# Side-chain replacements in a minibinder against FlgN

The target was the FlgN protein from Bacteroidota: MEKFKENLHLLRETDSNALVVRLERNQRDLMQMRNKLRSYRCEPKTYNLFERIEALKSAMERCNKENRDVIQALKEGRTGIGEYIDQAKRQISEFRKLHSSVDDYLTNCSHGELHL

The starting design was a minibinder of 85 residues: RRRLERRLRRAVFKLVRREPKSFKVQELKRGYRDYINGPSENEEAAIQAMLMIAAEVLKEVEDEEDIEIVKEIIELLLELKELVQ

The site on FlgN was mostly helical. It offered nonpolar surface at Phe4, Leu8 and Leu11 and again at Ala18, Leu19 and Val21, close to Asp15. A charged stretch held Arg22, Arg25, Arg28 and Asp29, while Phe95, Arg96 and His99 came from farther along the chain. The binder faced this site with its second, third and fourth helices.

All structures and outcomes described here were computed, and none was measured. In each round, replacements were made in the best binder so far, called the parent sequence, and the variant was compared with it.

## Position 52 and the second helix

In round 1, replacing methionine 52 with lysine and leucine 78 with glutamine was predicted to make recognition of the target deteriorate sharply. The binder's Met52, in the third helix, had rested against target Asp15, Ala18, Leu19 and Arg22, while Leu78, in the fourth, had grazed target Leu11. The variant could not be placed reliably on FlgN. A positive charge may have suited the nonpolar patch beside Arg22 poorly, but the two replacements were not separated.

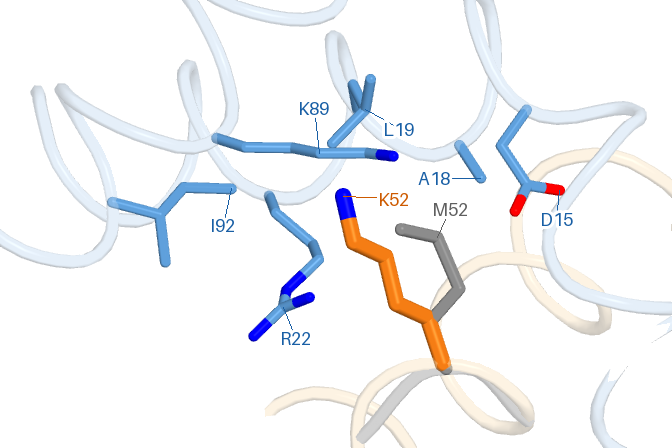
Methionine 52 to lysine, with the variant laid onto the parent's pose, showing the old side chain in gray, the new in orange, and target Asp15, Ala18, Leu19, Arg22, Lys89 and Ile92 in blue. Throughout, dashed lines are the polar contacts of just the one model drawn; only those that persist from model to model count as bonds in the text.

Round 2 modeled methionine 52 to glutamine alone, and it appeared to impair binding. The binder adopted another pose, in which Gln52 only brushed target Lys57. Methionine's flexible, nonpolar side chain probably held this parent in place better than a polar amide could.

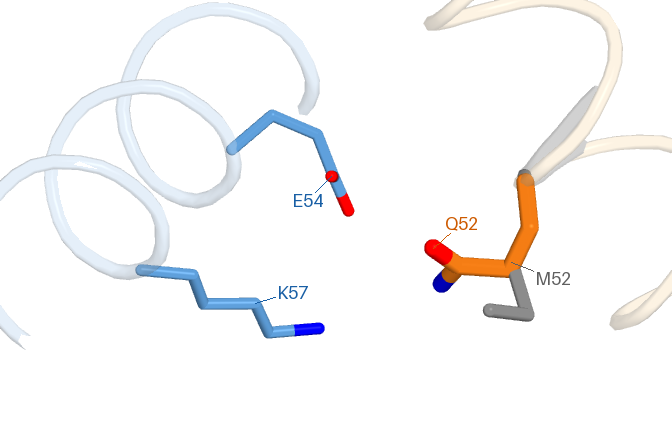
Methionine 52 to glutamine, with the parent laid onto the new pose near target Glu54 and Lys57.

In round 3, phenylalanine 23 to leucine with glutamate 27 to isoleucine seemed, by prediction, to hurt binding badly. From the second helix, Phe23 had lain against target Phe95, Arg96 and His99, and Glu27 had formed salt bridges with target Arg22 and Arg25. No dependable pose emerged. Loss of the ring, the charge or both could have been responsible.

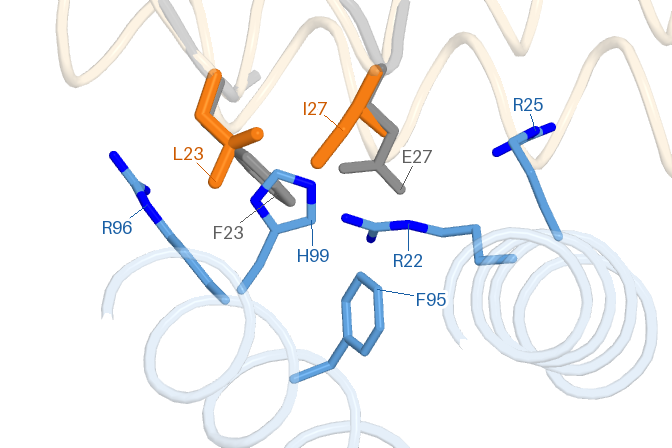
Phenylalanine 23 to leucine and glutamate 27 to isoleucine, laid onto the parent's pose beside target Arg22, Arg25, Phe95, Arg96 and His99.

For predicted binding, round 4's pairing of phenylalanine 23 to tyrosine with glycine 31 to alanine was beneficial, and this variant became the parent sequence. Tyr23 kept target Arg96 and His99 but lost Phe95, and the binder's Lys71 lost target Met1. Ala31, like the glycine, scarcely reached target Arg25. These contacts did not explain the gain. Alanine may have steadied the second helix, since it favors helices more than glycine does, but neither replacement could be credited alone.

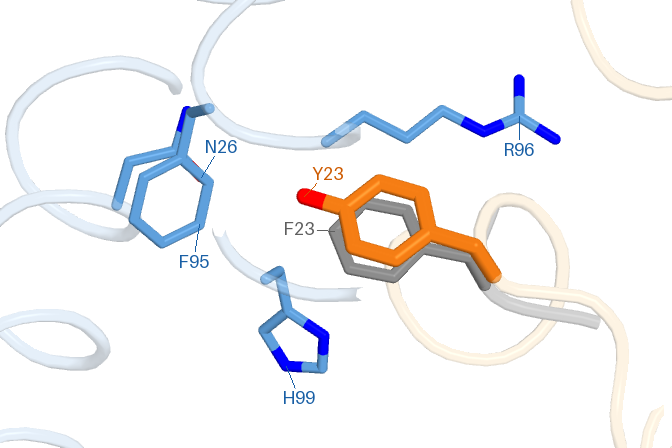
Phenylalanine 23 to tyrosine, with target Asn26, Phe95, Arg96 and His99.

## The second and third helices and their connecting loop

In round 5, the methionine 52 to glutamine variant was predicted to bind far less tightly than the new parent. Met52 had lain against target Glu13, Asp15, Ala18 and Leu19, whereas Gln52 found no lasting partner in an altered pose. This parent also seemed to depend on methionine's packing.

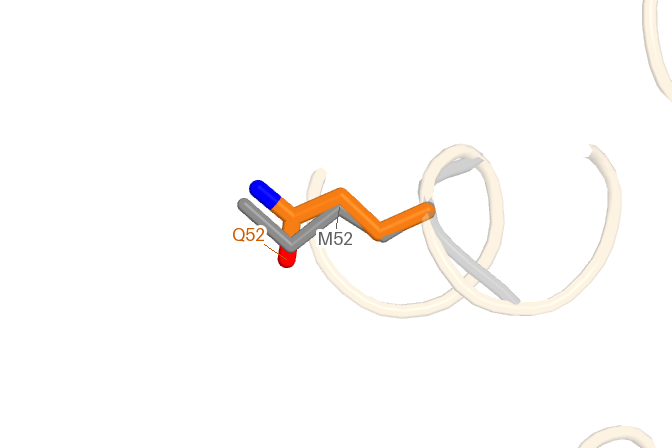
Methionine 52 to glutamine, with the parent laid onto the new pose.

With serine 40 to glutamate in place in round 6, the modeled binder underperformed the parent sequence. Neither residue at this loop position touched FlgN consistently, so the contacts left the decline unexplained.

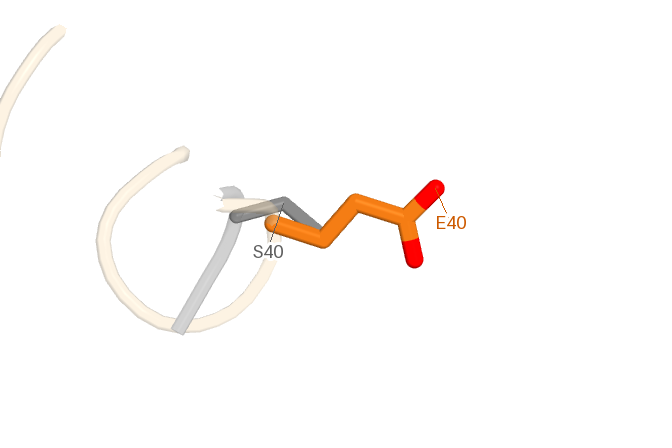
Serine 40 to glutamate, with no target residue near enough to draw.

When arginine 30 to lysine and leucine 58 to asparagine were made together in round 7, predicted recognition deteriorated greatly. Arg30, in the second helix, had formed a salt bridge with target Asp29, and Leu58, in the third, had leaned on target Phe4. In the changed pose, Lys30 had no regular partner and Asn58 hydrogen-bonded to target Glu51. Lysine's shorter reach or the loss of leucine's nonpolar surface might have contributed.

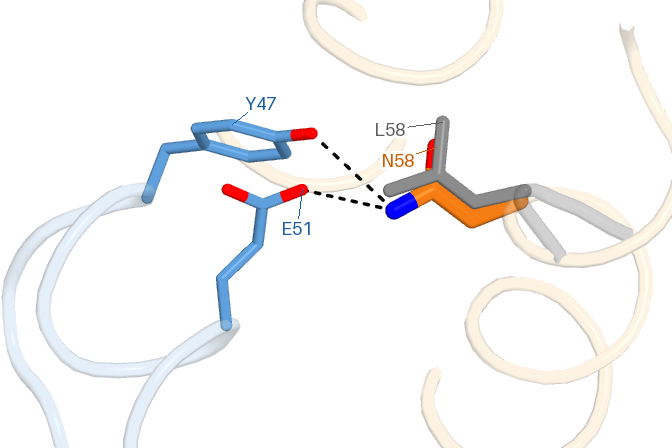
Leucine 58 to asparagine, with the parent laid onto the new pose near target Tyr47 and Glu51.

Round 8 modeled isoleucine 36 to methionine, which appeared to leave binding essentially unaffected and was not kept. Neither side chain engaged FlgN from this second-helix position, which probably made the exchange of nonpolar residues easy to accommodate.

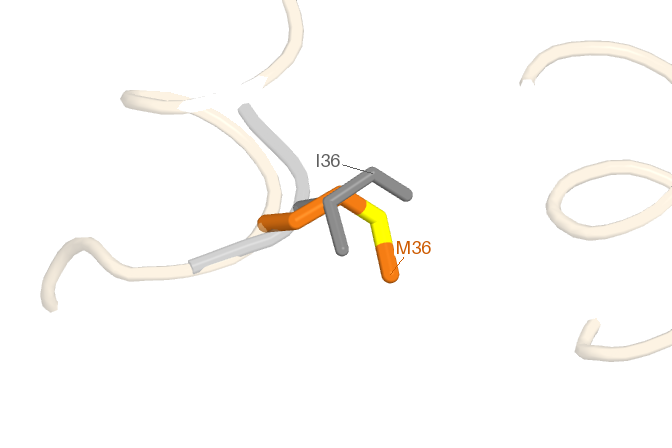
Isoleucine 36 to methionine, shown without target residues.

In round 9, tyrosine 23 to tryptophan seemed to hurt predicted binding. Trp23 retained target Arg96 and His99 and added Phe95, so lost contact was not the explanation. The larger double ring may have fitted less comfortably, a reminder that touching more residues need not improve an interface.

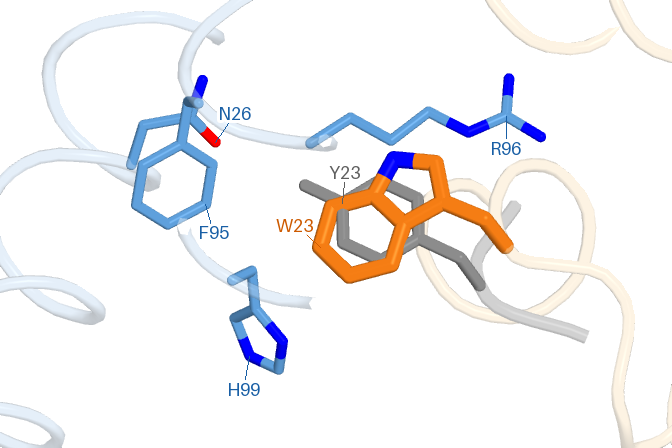
Tyrosine 23 to tryptophan, with target Asn26, Phe95, Arg96 and His99.

The complex of round 10, carrying methionine 52 to aspartate, was computed to be much weaker than the parent's. Packing against target Glu13, Asp15, Ala18 and Leu19 disappeared, and the relocated binder left Asp52 near another negative charge, target Glu54. A short carboxylate was probably a poor match for a nonpolar patch bordered by acidic residues.

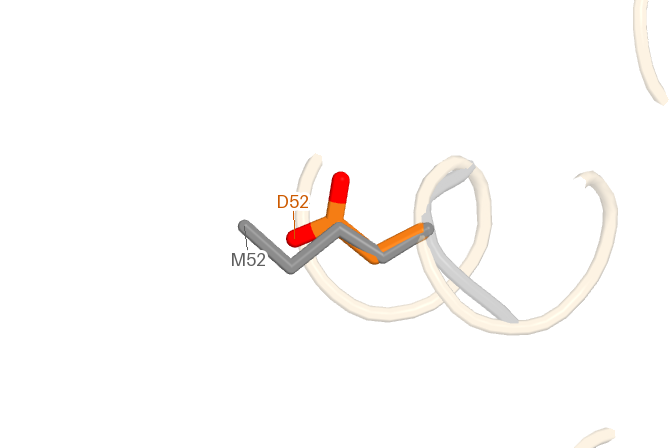
Methionine 52 to aspartate, with the parent laid onto the new pose.

## The target's arginines and neighboring surfaces

With glutamate 56 to glutamine in round 11, the binder was predicted to fall far short of the parent sequence. Glu56, in the third helix, had formed a salt bridge with target Arg22. Gln56 held no persistent contact, and the pose changed. Because the two side chains are nearly the same size, the lost negative charge was the likely cause.

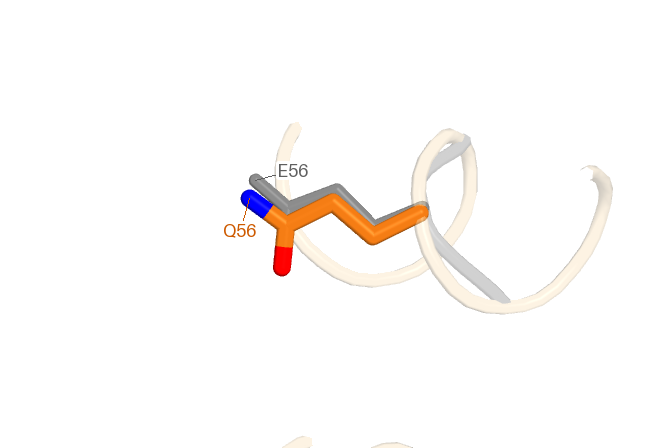
Glutamate 56 to glutamine, with the parent laid onto the new pose.

Once arginine 30 to leucine was made in round 12, predicted recognition deteriorated. The salt bridge to target Asp29 gave way to a glancing contact with target Arg25. Leucine cannot pair with a carboxylate, so the result suggested that this bridge was useful.

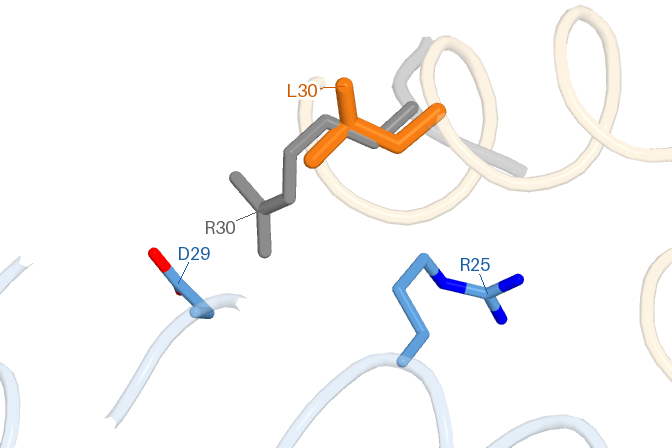
Arginine 30 to leucine, with target Arg25 and Asp29.

Round 13 modeled lysine 24 to proline, which appeared to enhance binding and was carried into the parent sequence. Lys24, in the second helix, had rested on target Arg96, bringing its positive charge close to both that residue and target Arg22. Pro24 only skimmed Arg96. Relief of charge repulsion was a plausible reason, although proline's restriction of the backbone may also have mattered.

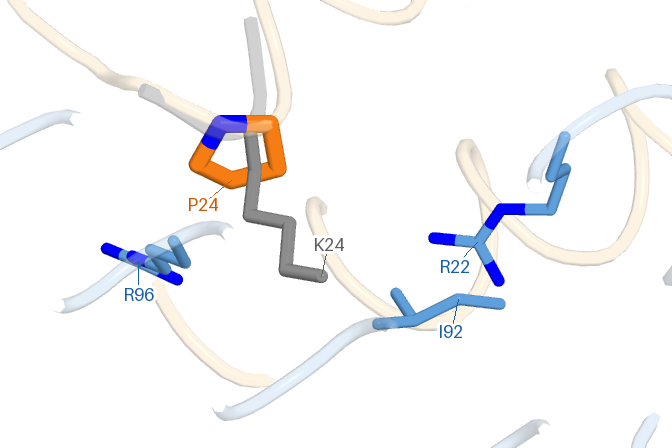
Lysine 24 to proline, with target Arg22, Ile92 and Arg96.

In round 14, methionine 52 to glutamine seemed roughly neutral for predicted binding, and methionine was retained. Met52 had lain against target Asp15, Ala18 and Leu19. Gln52 met target Ala18 and Arg22 and formed hydrogen bonds to Arg22 and the backbone of Arg12 and Asp15. The binder's Lys81 also came near the like-charged target Arg12. The Pro24 parent may have held its pose well enough for hydrogen bonds to compensate for methionine, unlike the parents of rounds 2 and 5.

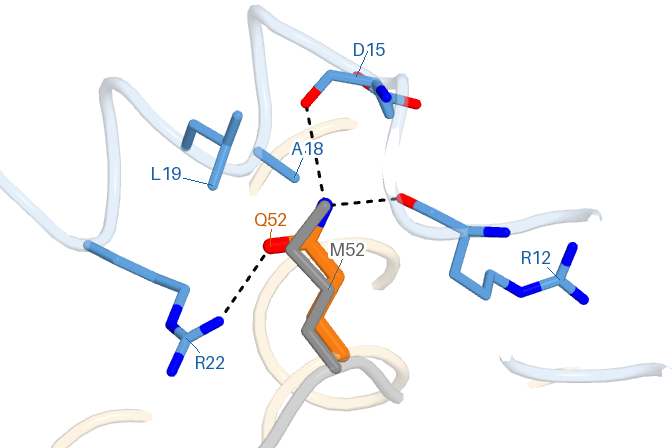
Methionine 52 to glutamine, with target Arg12, Asp15, Ala18, Leu19 and Arg22.

For predicted binding, tyrosine 23 to phenylalanine in round 15 was of little consequence, and tyrosine stayed. Phe23 regained target Phe95 while keeping Arg96 and His99. The hydroxyl thus seemed dispensable. This hinted that Ala31 had helped in round 4, although the parent had since changed.

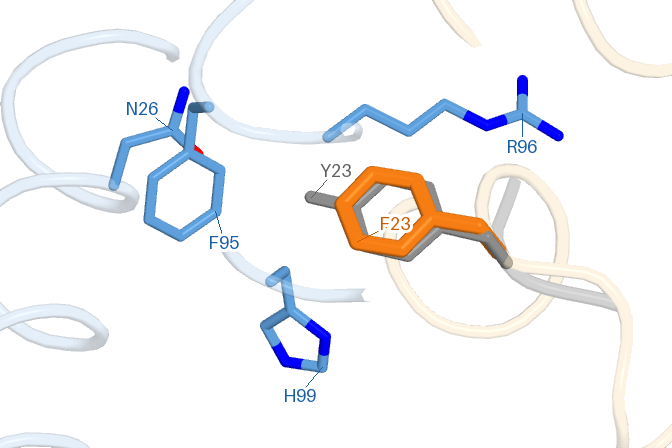
Tyrosine 23 to phenylalanine, with target Asn26, Phe95, Arg96 and His99.

In round 16, the glutamate 27 to glutamine variant was predicted to bind far less tightly than the parent. Glu27's salt bridge with target Arg22 vanished, and the binder moved to a pose in which Gln27 had no stable partner. Together with round 11, this suggested that both binder glutamates were needed at Arg22.

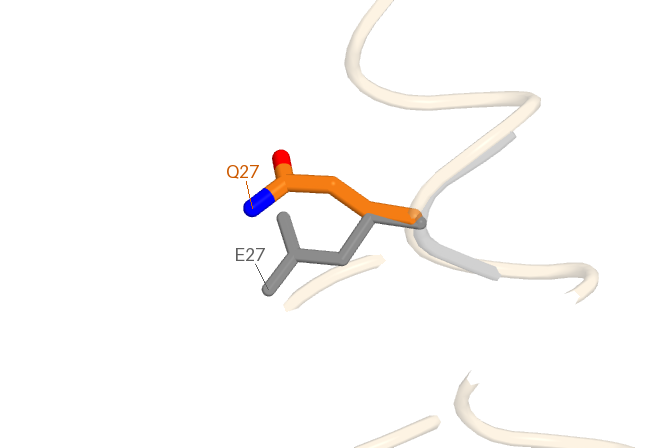
Glutamate 27 to glutamine, with the parent laid onto the new pose.

With alanine 55 to serine in round 17, the modeled binder roughly matched the parent sequence, which was retained. Neither small side chain made sustained contact with FlgN from this third-helix position, so the added hydroxyl probably had little to act on.

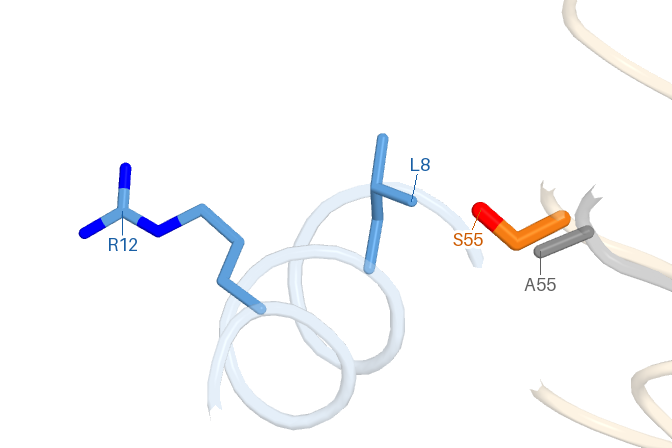
Alanine 55 to serine, with target Leu8 and Arg12.

## The whole interface

The best design came from round 13 and was predicted to be far better than the start. It carried phenylalanine 23 to tyrosine, glycine 31 to alanine and lysine 24 to proline, and its interface was modeled with confidence.

Its sequence was: RRRLERRLRRAVFKLVRREPKSYPVQELKRAYRDYINGPSENEEAAIQAMLMIAAEVLKEVEDEEDIEIVKEIIELLLELKELVQ

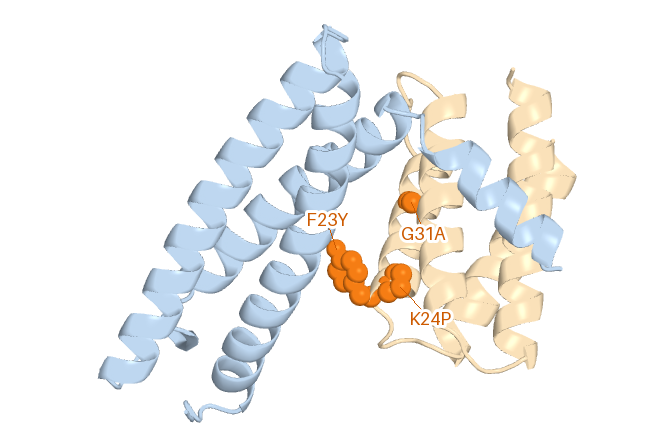
The final complex, with the target in pale blue, the binder in pale orange and the side chains that differ from the start as orange spheres.

The predictions favored a binder that complemented the target's charges: glutamates at 27 and 56 for target Arg22, arginine at 30 for target Asp29, and uncharged proline rather than lysine at 24. They favored phenylalanine or tyrosine at 23, against target Arg96 and His99. At 52, methionine was the dependable choice over target Ala18 and Leu19, with glutamine matching it only once Pro24 was present.

Other contacts were modeled but never tested by replacement. The binder's Asp34 paired with target Arg25 and Arg28, and its Glu60 with target Arg96. Its Ala45, Gln48, Ala49 and Ile53 lined the target from Asp15 to Arg22, and its Ile74 covered target Phe4.

The predictions disfavored neutralizing Glu27 or Glu56, placing leucine at 30 or glutamate at 40, enlarging the ring at 23 to tryptophan, and introducing aspartate, or possibly lysine, at 52.